Shaping a nanobody against an ASCH domain ribonuclease

How can one binder suit a surface where aromatic rings lie among acidic and basic side chains? Rings favor nonpolar company, while charges are costly to bury without a partner. This is the problem posed by a site on the ASCH domain-containing ribonuclease of Zymomonas mobilis subsp. mobilis. All structures and outcomes here are computed predictions, and real binding may differ.

The target sequence is: MTDIPDRKEAVISLWPEFAKAIVSGKKTVEFRRRIPLPALSARIWIYATRPVKSVIGFAYLEAIVQGDVNTLWSRYGREAFLSEQQYRDYFEGTEKATAFLLRDHQPIRPINLDQLKEIRANFQPPQSLTWLRKEETQKLVSLTSQVE

The starting nanobody is: AVQLQASGGGFVQPGGSLRLSCAASGFTFSDRSMGWFRQAPGKEREFVSYIFLSGDSGYYEDSVKGRFTISRDNSKNTVYLQMNSLRAEDTATYYCAAIRFSKDGDIESGVDYWGQGTQVTVSS

Predicted starting complex, target first:
């Protein structure tokens, strides 16, 4: 059956260096061209792509700022763990950007892709963003609570 | 014109070592992540390793972790792959790649330039 997600739990994918920077607090702004917008205070789970292939932590969405590419770089570029050239490459041919301002980062023991597929059959790392349903969130949180 | 010239391949016994080099020209080297991929006969090309712009962090496919080390020298426009404890399964053509930053998909989706490759053969 189709549920409409409340947009309070999401997974985003980043290349490993940027994912690690978010969960360590070195990166507090994530720039995107087009992305579905989570609710404010949503928990954003950080999936690090190949070769890590794991959720390695989360952060909470403090604010969403949209504007022109140059203005957002000027205001938030220092917090994005990104060179200006990388930013310009990503936004080539694009006039508008979205900035997710993140707070309260939390690293976790990595939850790998096989474990994610147990939570959601046929889980695929999102190209943009994917919403978690409440029962999927409960399973994911349960895995973060397993201490060894 | 962009050129990526990989070298350092050869024949080696299992347990041996090789160091691959890839000299780059035609673009601003320090603005690109660099990677190594490999393709064995009859198989698809697979990711091996990549290194970020600063050279501080290398990332590795599980099968090569602890045995291979990627590094870069931005003053020489060169990326390296030190391959230790080589196994027969490492036999492949090794390709270096220049990677444009992208948030879409896996890192190989960001490759915009491929080298011609260098052969590594590990034979007992």
């Amino acid at each position: 059956m189709t549920d409409i997600p409340d947009r309070k739990e999401a997974v985003i994918s980043l290349w490993p260096e940027f994912a690690k920077a978010i969960v360590s607090g070195k990166k507090t702004v994530e720039f995107r061209r087009r992305i579905p917008l989570p609710a404010l205070s949503a928990r954003i789970w950080i999936y690090a792509t190949r070769p890590v292939k794991s959720v390695i932590g989360f952060a909470y969405l403090e604010a969403i700022v949209q504007g022109d590419v140059n203005t957002l770089w000027s205001r938030y570029g220092r917090e994005a763990f990104l060179s200006e050239q990388q930013y310009r490459d990503y936004f080539e041919g694009t006039e508008k950007a979205t900035a997710f301002l993140l707070r309260d980062h939390q690293p976790i023991r990595p939850i790998n892709l096989d474990q994610l597929k147990e939570i959601r059959a046929n889980f695929q790392p999102p190209q943009s963003l994917t919403w978690l349903r409440k029962e999927e969130t409960q399973k994911l949180v349960s895995l973060t609570s397993q201490v060894e | 014109a962009v050129q990526l010239q990989a070298s350092g391949g050869g024949f080696v016994q299992p347990g041996g070592s090789l160091r691959l080099s890839c000299a780059a020209s035609g673009f601003t080297f320090s603005d690109r992540s660099m990677g190594w991929f490999r393709q064995a006969p009859g198989k698809e090309r697979e990711f091996v390793s990549y290194i970020f712009l600063s050279g501080d962090s290398g990332y590795y496919e599980d099968s090569v972790k602890g045995r291979f080390t990627i590094s870069r020298d931005n003053s020489k426009n060169t990326v390296y792959l030190q391959m230790n404890s080589l196994r027969a399964e490492d036999t492949a053509t090794y390709y270096c790649a220049a990677i444009r930053f992208s948030k879409d998909g896996d890192i190989e989706s960001g490759v915009d330039y491929w080298g011609q490759g260098t052969q590594v053969t590990v034979s007992s």

Numbering runs sequentially along each chain and follows no antibody scheme. Every substitution is in the binder, whose variable loops are CDR1, CDR2 and CDR3.

What happens with p.Arg100Lys and p.Phe101Tyr in CDR3? Arg100 contacts target Asp89 and Glu92, while Phe101 sits among target Trp15, Phe18, Leu82, Gln86 and Tyr90. The mutant far outperforms the starting design in silico, and both substitutions stay. Lysine keeps the Glu92 salt bridge and tyrosine keeps the ring's neighbors, but hydrogen bonds to the Asp89 backbone and from binder Ser102 to Trp15 disappear. These contacts do not explain the gain.

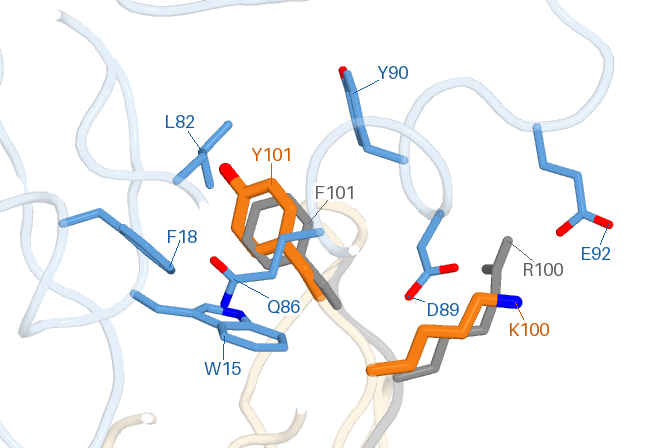
Substitutions p.Arg100Lys and p.Phe101Tyr, with old side chains gray, new ones orange, and target residues including Trp15, Tyr90 and Glu92 blue. In every panel, a dashed line is a polar contact in that particular model; the text follows the consensus of the predictions, so the two can differ.

How do p.Phe52Ser and p.Ile107Pro fare? Phe52 in CDR2 lies against target Glu17, Phe18 and Phe81, and Ile107 against target Trp15. Predicted binding is improved over the best design so far, so both are kept. Serine only grazes Glu17, proline still meets Trp15, and the backbone of binder Ser102 regains its hydrogen bond. Binder Asp106 also bonds to the backbone of target Arg50, suggesting a better seated CDR3.

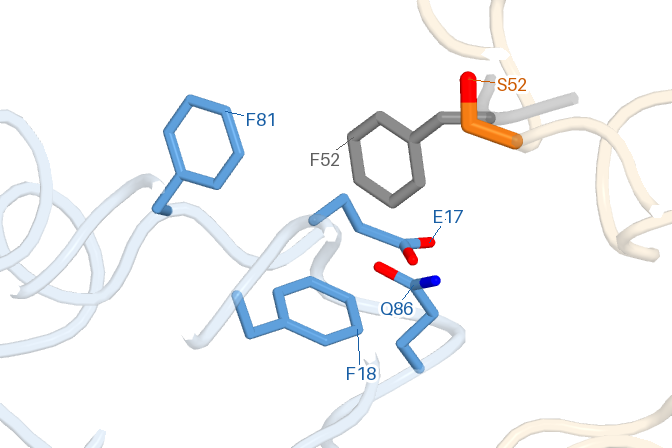
Substitution p.Phe52Ser beside target Glu17, Phe18 and Phe81.

What follows from p.Ser102Asn, p.Lys103Pro and p.Asp106Ser? Ser102 bonds to target Trp15, and Asp106 pairs with target Arg50. Lys103 bridges to target Glu30, bonds to the Phe31 backbone and lies against the target's Tyr90 and like-charged Arg32. Predicted binding is essentially unchanged, and the mutant is set aside. The Trp15 bond survives, but positions 103 and 106 lose their polar links. New salt bridges, from binder Arg32 to target Asp89 and binder Glu61 to target Arg50, may compensate.

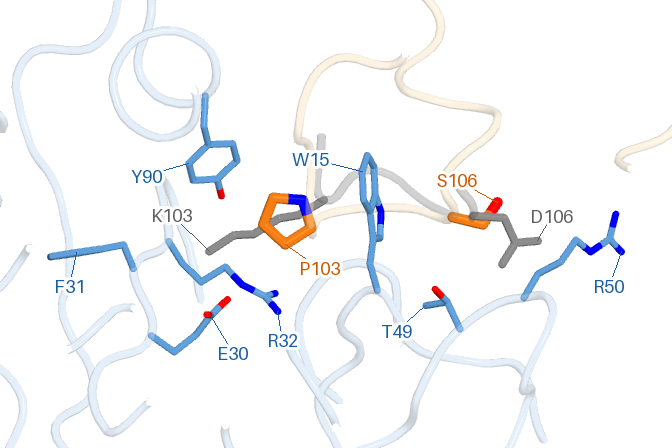
Substitutions p.Lys103Pro and p.Asp106Ser with target Glu30, Arg32 and Arg50.

What do p.Tyr101Leu and p.Lys103Trp do? They replace the ring among target Trp15, Phe18 and Tyr90 and the lysine paired with target Glu30. Predicted affinity is far lower, and neither is kept. The binder cannot be placed reliably, so its new contacts are unknown. Losing the ring, adding bulk at 103, or both could be responsible.

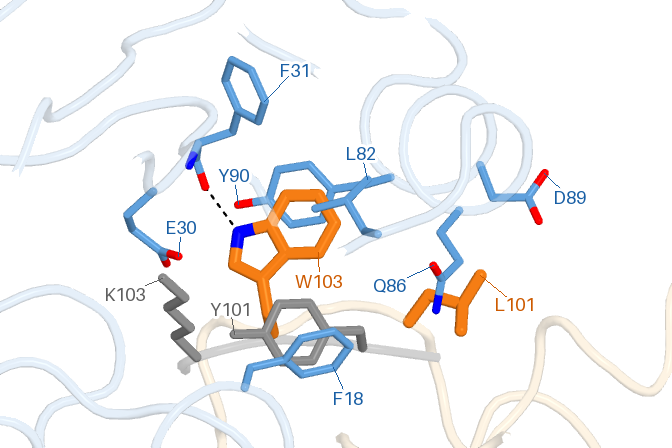
Substitutions p.Tyr101Leu and p.Lys103Trp near target Phe18, Glu30 and Tyr90, with the old binder overlaid on the new pose.

What if p.Arg32Tyr in CDR1 accompanies p.Ser102Asn and p.Lys103Pro? Binder Arg32 has no stable partner, while Ser102 and Lys103 engage target Trp15 and Glu30, respectively. This mutant is inferior by the score and is dropped. Tyr32 finds no lasting contact either. Binder Glu61 gains target Arg50 and Pro51, but Lys100 loses target Glu92 and Tyr101 loses target Trp15. Tyrosine also cannot form the salt bridge to target Asp89 seen earlier alongside Pro103, which may matter.

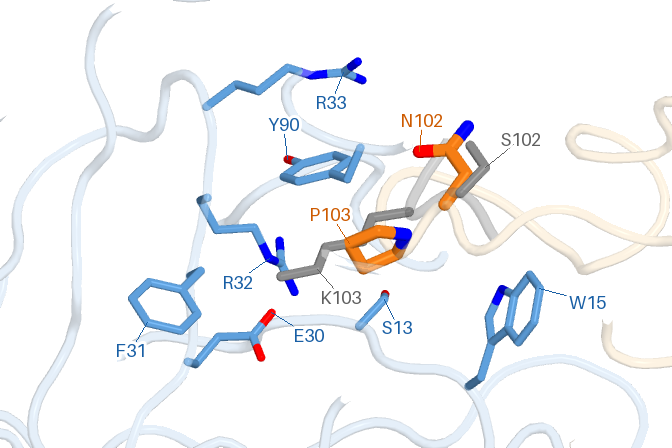
Substitutions p.Ser102Asn and p.Lys103Pro with target Trp15, Glu30 and Arg32.

How does the design respond to the reversions p.Tyr101Phe and p.Pro107Ile? Tyr101 occupies the target's aromatic cluster, and Pro107 rests on target Trp15. Predicted affinity is about the same, so Tyr101 and Pro107 remain. The restored residues touch the same partners, although binder Asp106 loses its bond to the target backbone. Either pair apparently supplies adequate packing.

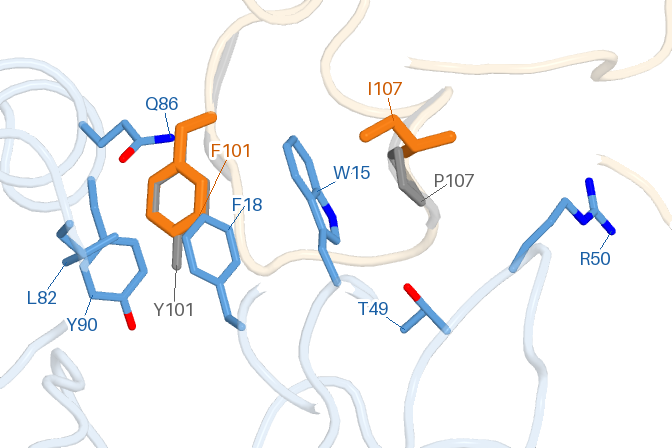
Substitutions p.Tyr101Phe and p.Pro107Ile around target Trp15, Phe18 and Tyr90.

What comes of p.Ser33Tyr and p.Tyr50Asn? Ser33 in CDR1 brushes target Trp15 and Glu17, while Tyr50 in CDR2 covers target Pro16 and Pro51 and hydrogen bonds to Glu17. The mutant roughly ties with the best design so far in silico and is not adopted. Asn50 makes no stable contact, but Tyr33 meets Trp15 and bonds to Glu17. One tyrosine may offset the loss of the other.

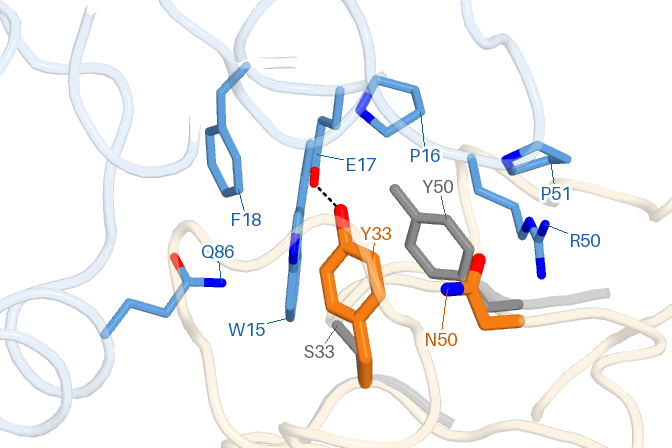
Substitutions p.Ser33Tyr and p.Tyr50Asn with target Trp15, Pro16, Glu17 and Pro51.

What if p.Ser102Asn and p.Lys103Pro come with p.Glu108Asp? Ser102 bonds to target Trp15, Lys103 pairs with target Glu30, and Glu108 pairs with target Arg50. The combination is predicted to strengthen binding, and all three are carried forward. Asp108 keeps the salt bridge, Asn102 keeps the backbone bond, and Pro103 rests on target Arg32 and Tyr90. Binder Arg32 and Glu61 bridge to target Asp89 and Arg50, respectively. Removing repulsion at 103 while keeping acids near Arg50 may help, though no substitution is tested alone.

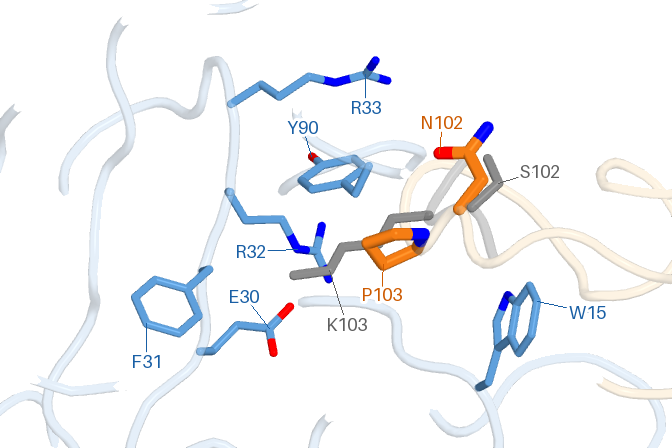
Substitutions p.Ser102Asn and p.Lys103Pro beside target Trp15, Arg32 and Tyr90.

What does p.Gly110Ala change? Gly110 in CDR3 has no consistent contact with the target. Predicted affinity is slightly higher, and alanine stays. Its methyl group reaches target Trp15, probably covering a little more of the indole ring.

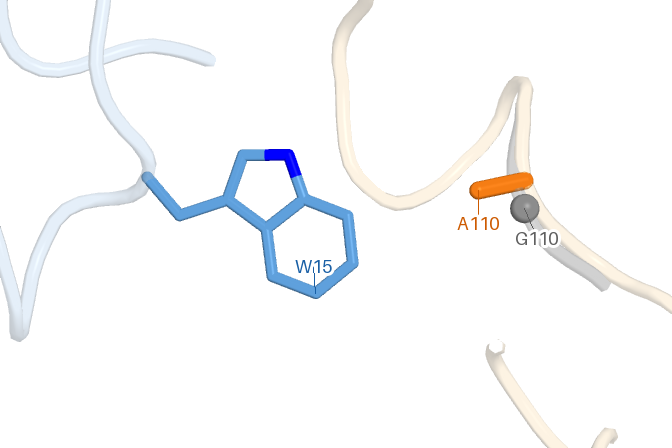
Substitution p.Gly110Ala next to target Trp15.

How do p.Asp104Gln, p.Gly105Leu and p.Pro107Gly act together? Asp104 pairs with target Arg33 and bonds to target Tyr90, while the Gly105 backbone and Pro107 both engage target Trp15. The mutant underperforms in silico and is discarded. Gln104 keeps Tyr90 and reaches target Gln127 but loses the salt bridge, and Leu105 keeps the backbone bond. Gly107 leaves Trp15, and binder Glu61 loses its bridges to target Arg50 and Lys53. Lost charge pairs and a looser loop are plausible causes.

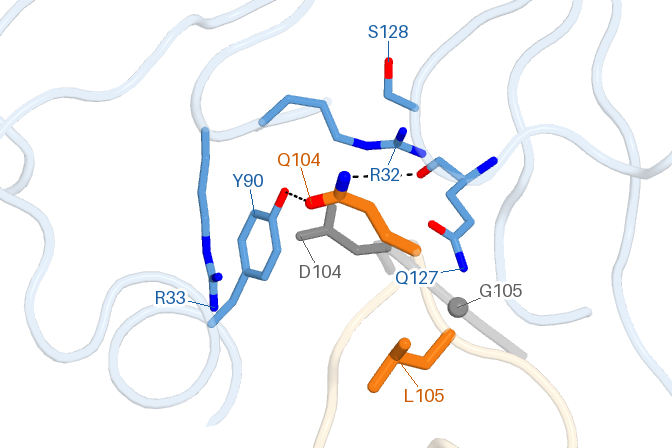
Substitutions p.Asp104Gln and p.Gly105Leu with target Arg33, Tyr90 and Gln127.

What happens when p.Gly105Leu is paired with p.Ser33Thr? Gly105 bonds through its backbone to target Trp15, which Ser33 only skims. This mutant is slightly superior by the score and becomes the best design so far. Thr33 settles against Trp15, Leu105 preserves the bond, and binder Asn102 gains target Tyr90. The added packing may explain the gain, and leucine seems tolerable at 105.

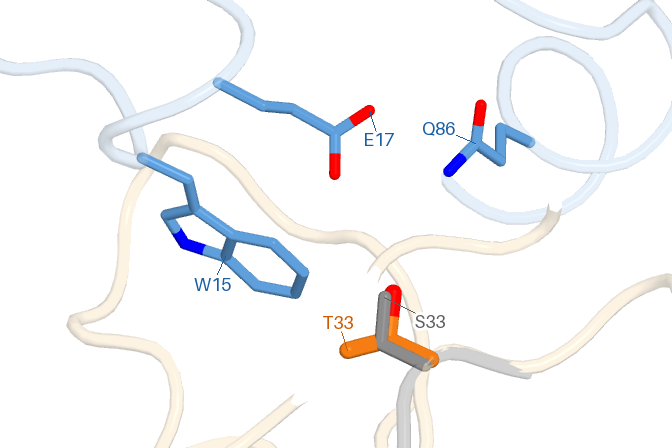
Substitution p.Ser33Thr near target Trp15, Glu17 and Gln86.

What is the effect of p.Asn102Val and p.Asp106Tyr? Asn102 touches target Trp15 and Tyr90, and Asp106 now rests only on target Thr49. Predicted binding is greatly reduced, so neither stays. Val102 keeps the backbone bond but loses Tyr90. Tyr106 adds contact with target Arg50, while binder Phe47 loses Arg50 and binder Tyr50 loses target Pro51. The large ring may displace its neighbors, or the branched valine may strain the loop.

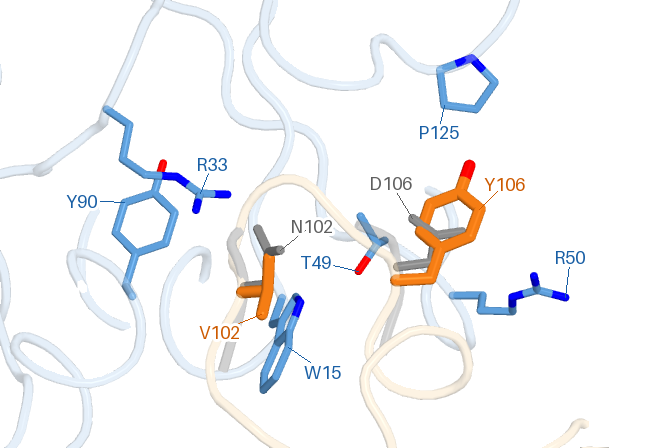
Substitutions p.Asn102Val and p.Asp106Tyr with target Trp15, Thr49, Arg50 and Tyr90.

Where do p.Tyr101Arg and p.Pro103Tyr lead? Tyr101 sits in the target's aromatic cluster, and Pro103 lies against target Arg32 and Tyr90. The pair is predicted to weaken binding sharply and is rejected. No dependable arrangement of the complex emerges. A charge in largely nonpolar surroundings, or a bulky ring at 103, could disrupt the fit.

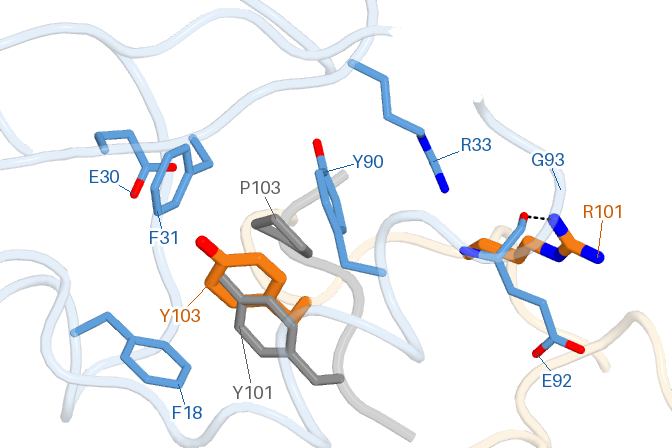
Substitutions p.Tyr101Arg and p.Pro103Tyr near target Phe18, Glu30 and Tyr90.

What does p.Asp106Ser do alone? Asp106 touches target Thr49 and has no salt bridge. The mutant slightly outperforms the best design so far in silico and is kept. Serine retains Thr49, and binder Tyr50 regains packing against target Glu17. A small neutral group may suit this spot once the acid has no partner.

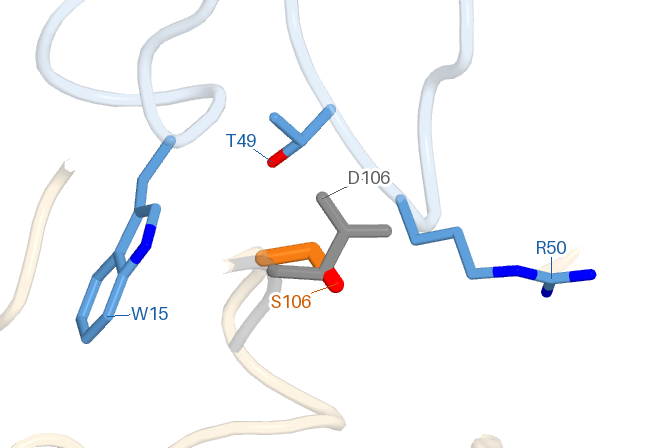
Substitution p.Asp106Ser beside target Trp15, Thr49 and Arg50.

That mutant is the best overall, with far higher predicted affinity than the start: AVQLQASGGGFVQPGGSLRLSCAASGFTFSDRTMGWFRQAPGKEREFVSYISLSGDSGYYEDSVKGRFTISRDNSKNTVYLQMNSLRAEDTATYYCAAIKYNPDLSPDSAVDYWGQGTQVTVSS

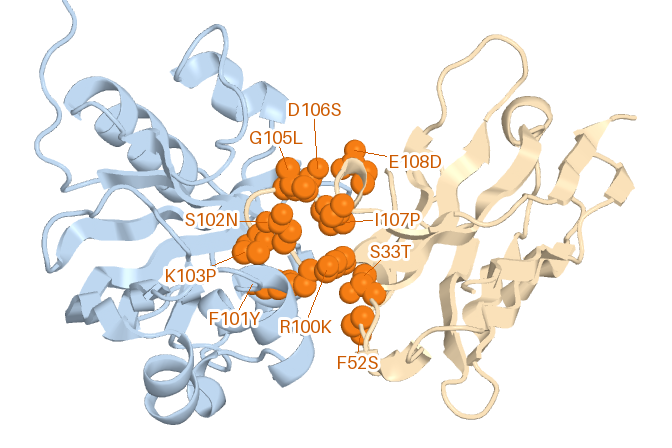
The final complex, with the target pale blue, the binder pale orange and side chains that differ from the start as orange spheres.

The predictions favor a binder that surrounds target Trp15, using side chains at Thr33, Ile99, Tyr101, Pro107 and Ala110 and backbone hydrogen bonds at 102 and 105. Binder position 101 suits tyrosine or phenylalanine, while Phe47, Tyr50 and Tyr59 cover the patch around target Pro16 and Pro51. Complementary charges complete the interface: binder Arg32 with target Asp89, Lys100 with target Glu92, and Glu61 with target Arg50 and Lys53.

Within CDR3, the predictions favor compact polar residues at 102 and 106 and accept proline at 103. They disfavor replacing the ring at 101 while placing one at 103, combining valine at 102 with tyrosine at 106, and giving up both the acid at 104 and the packing at 107. Each of these warnings rests on combined substitutions, so none singles out one residue.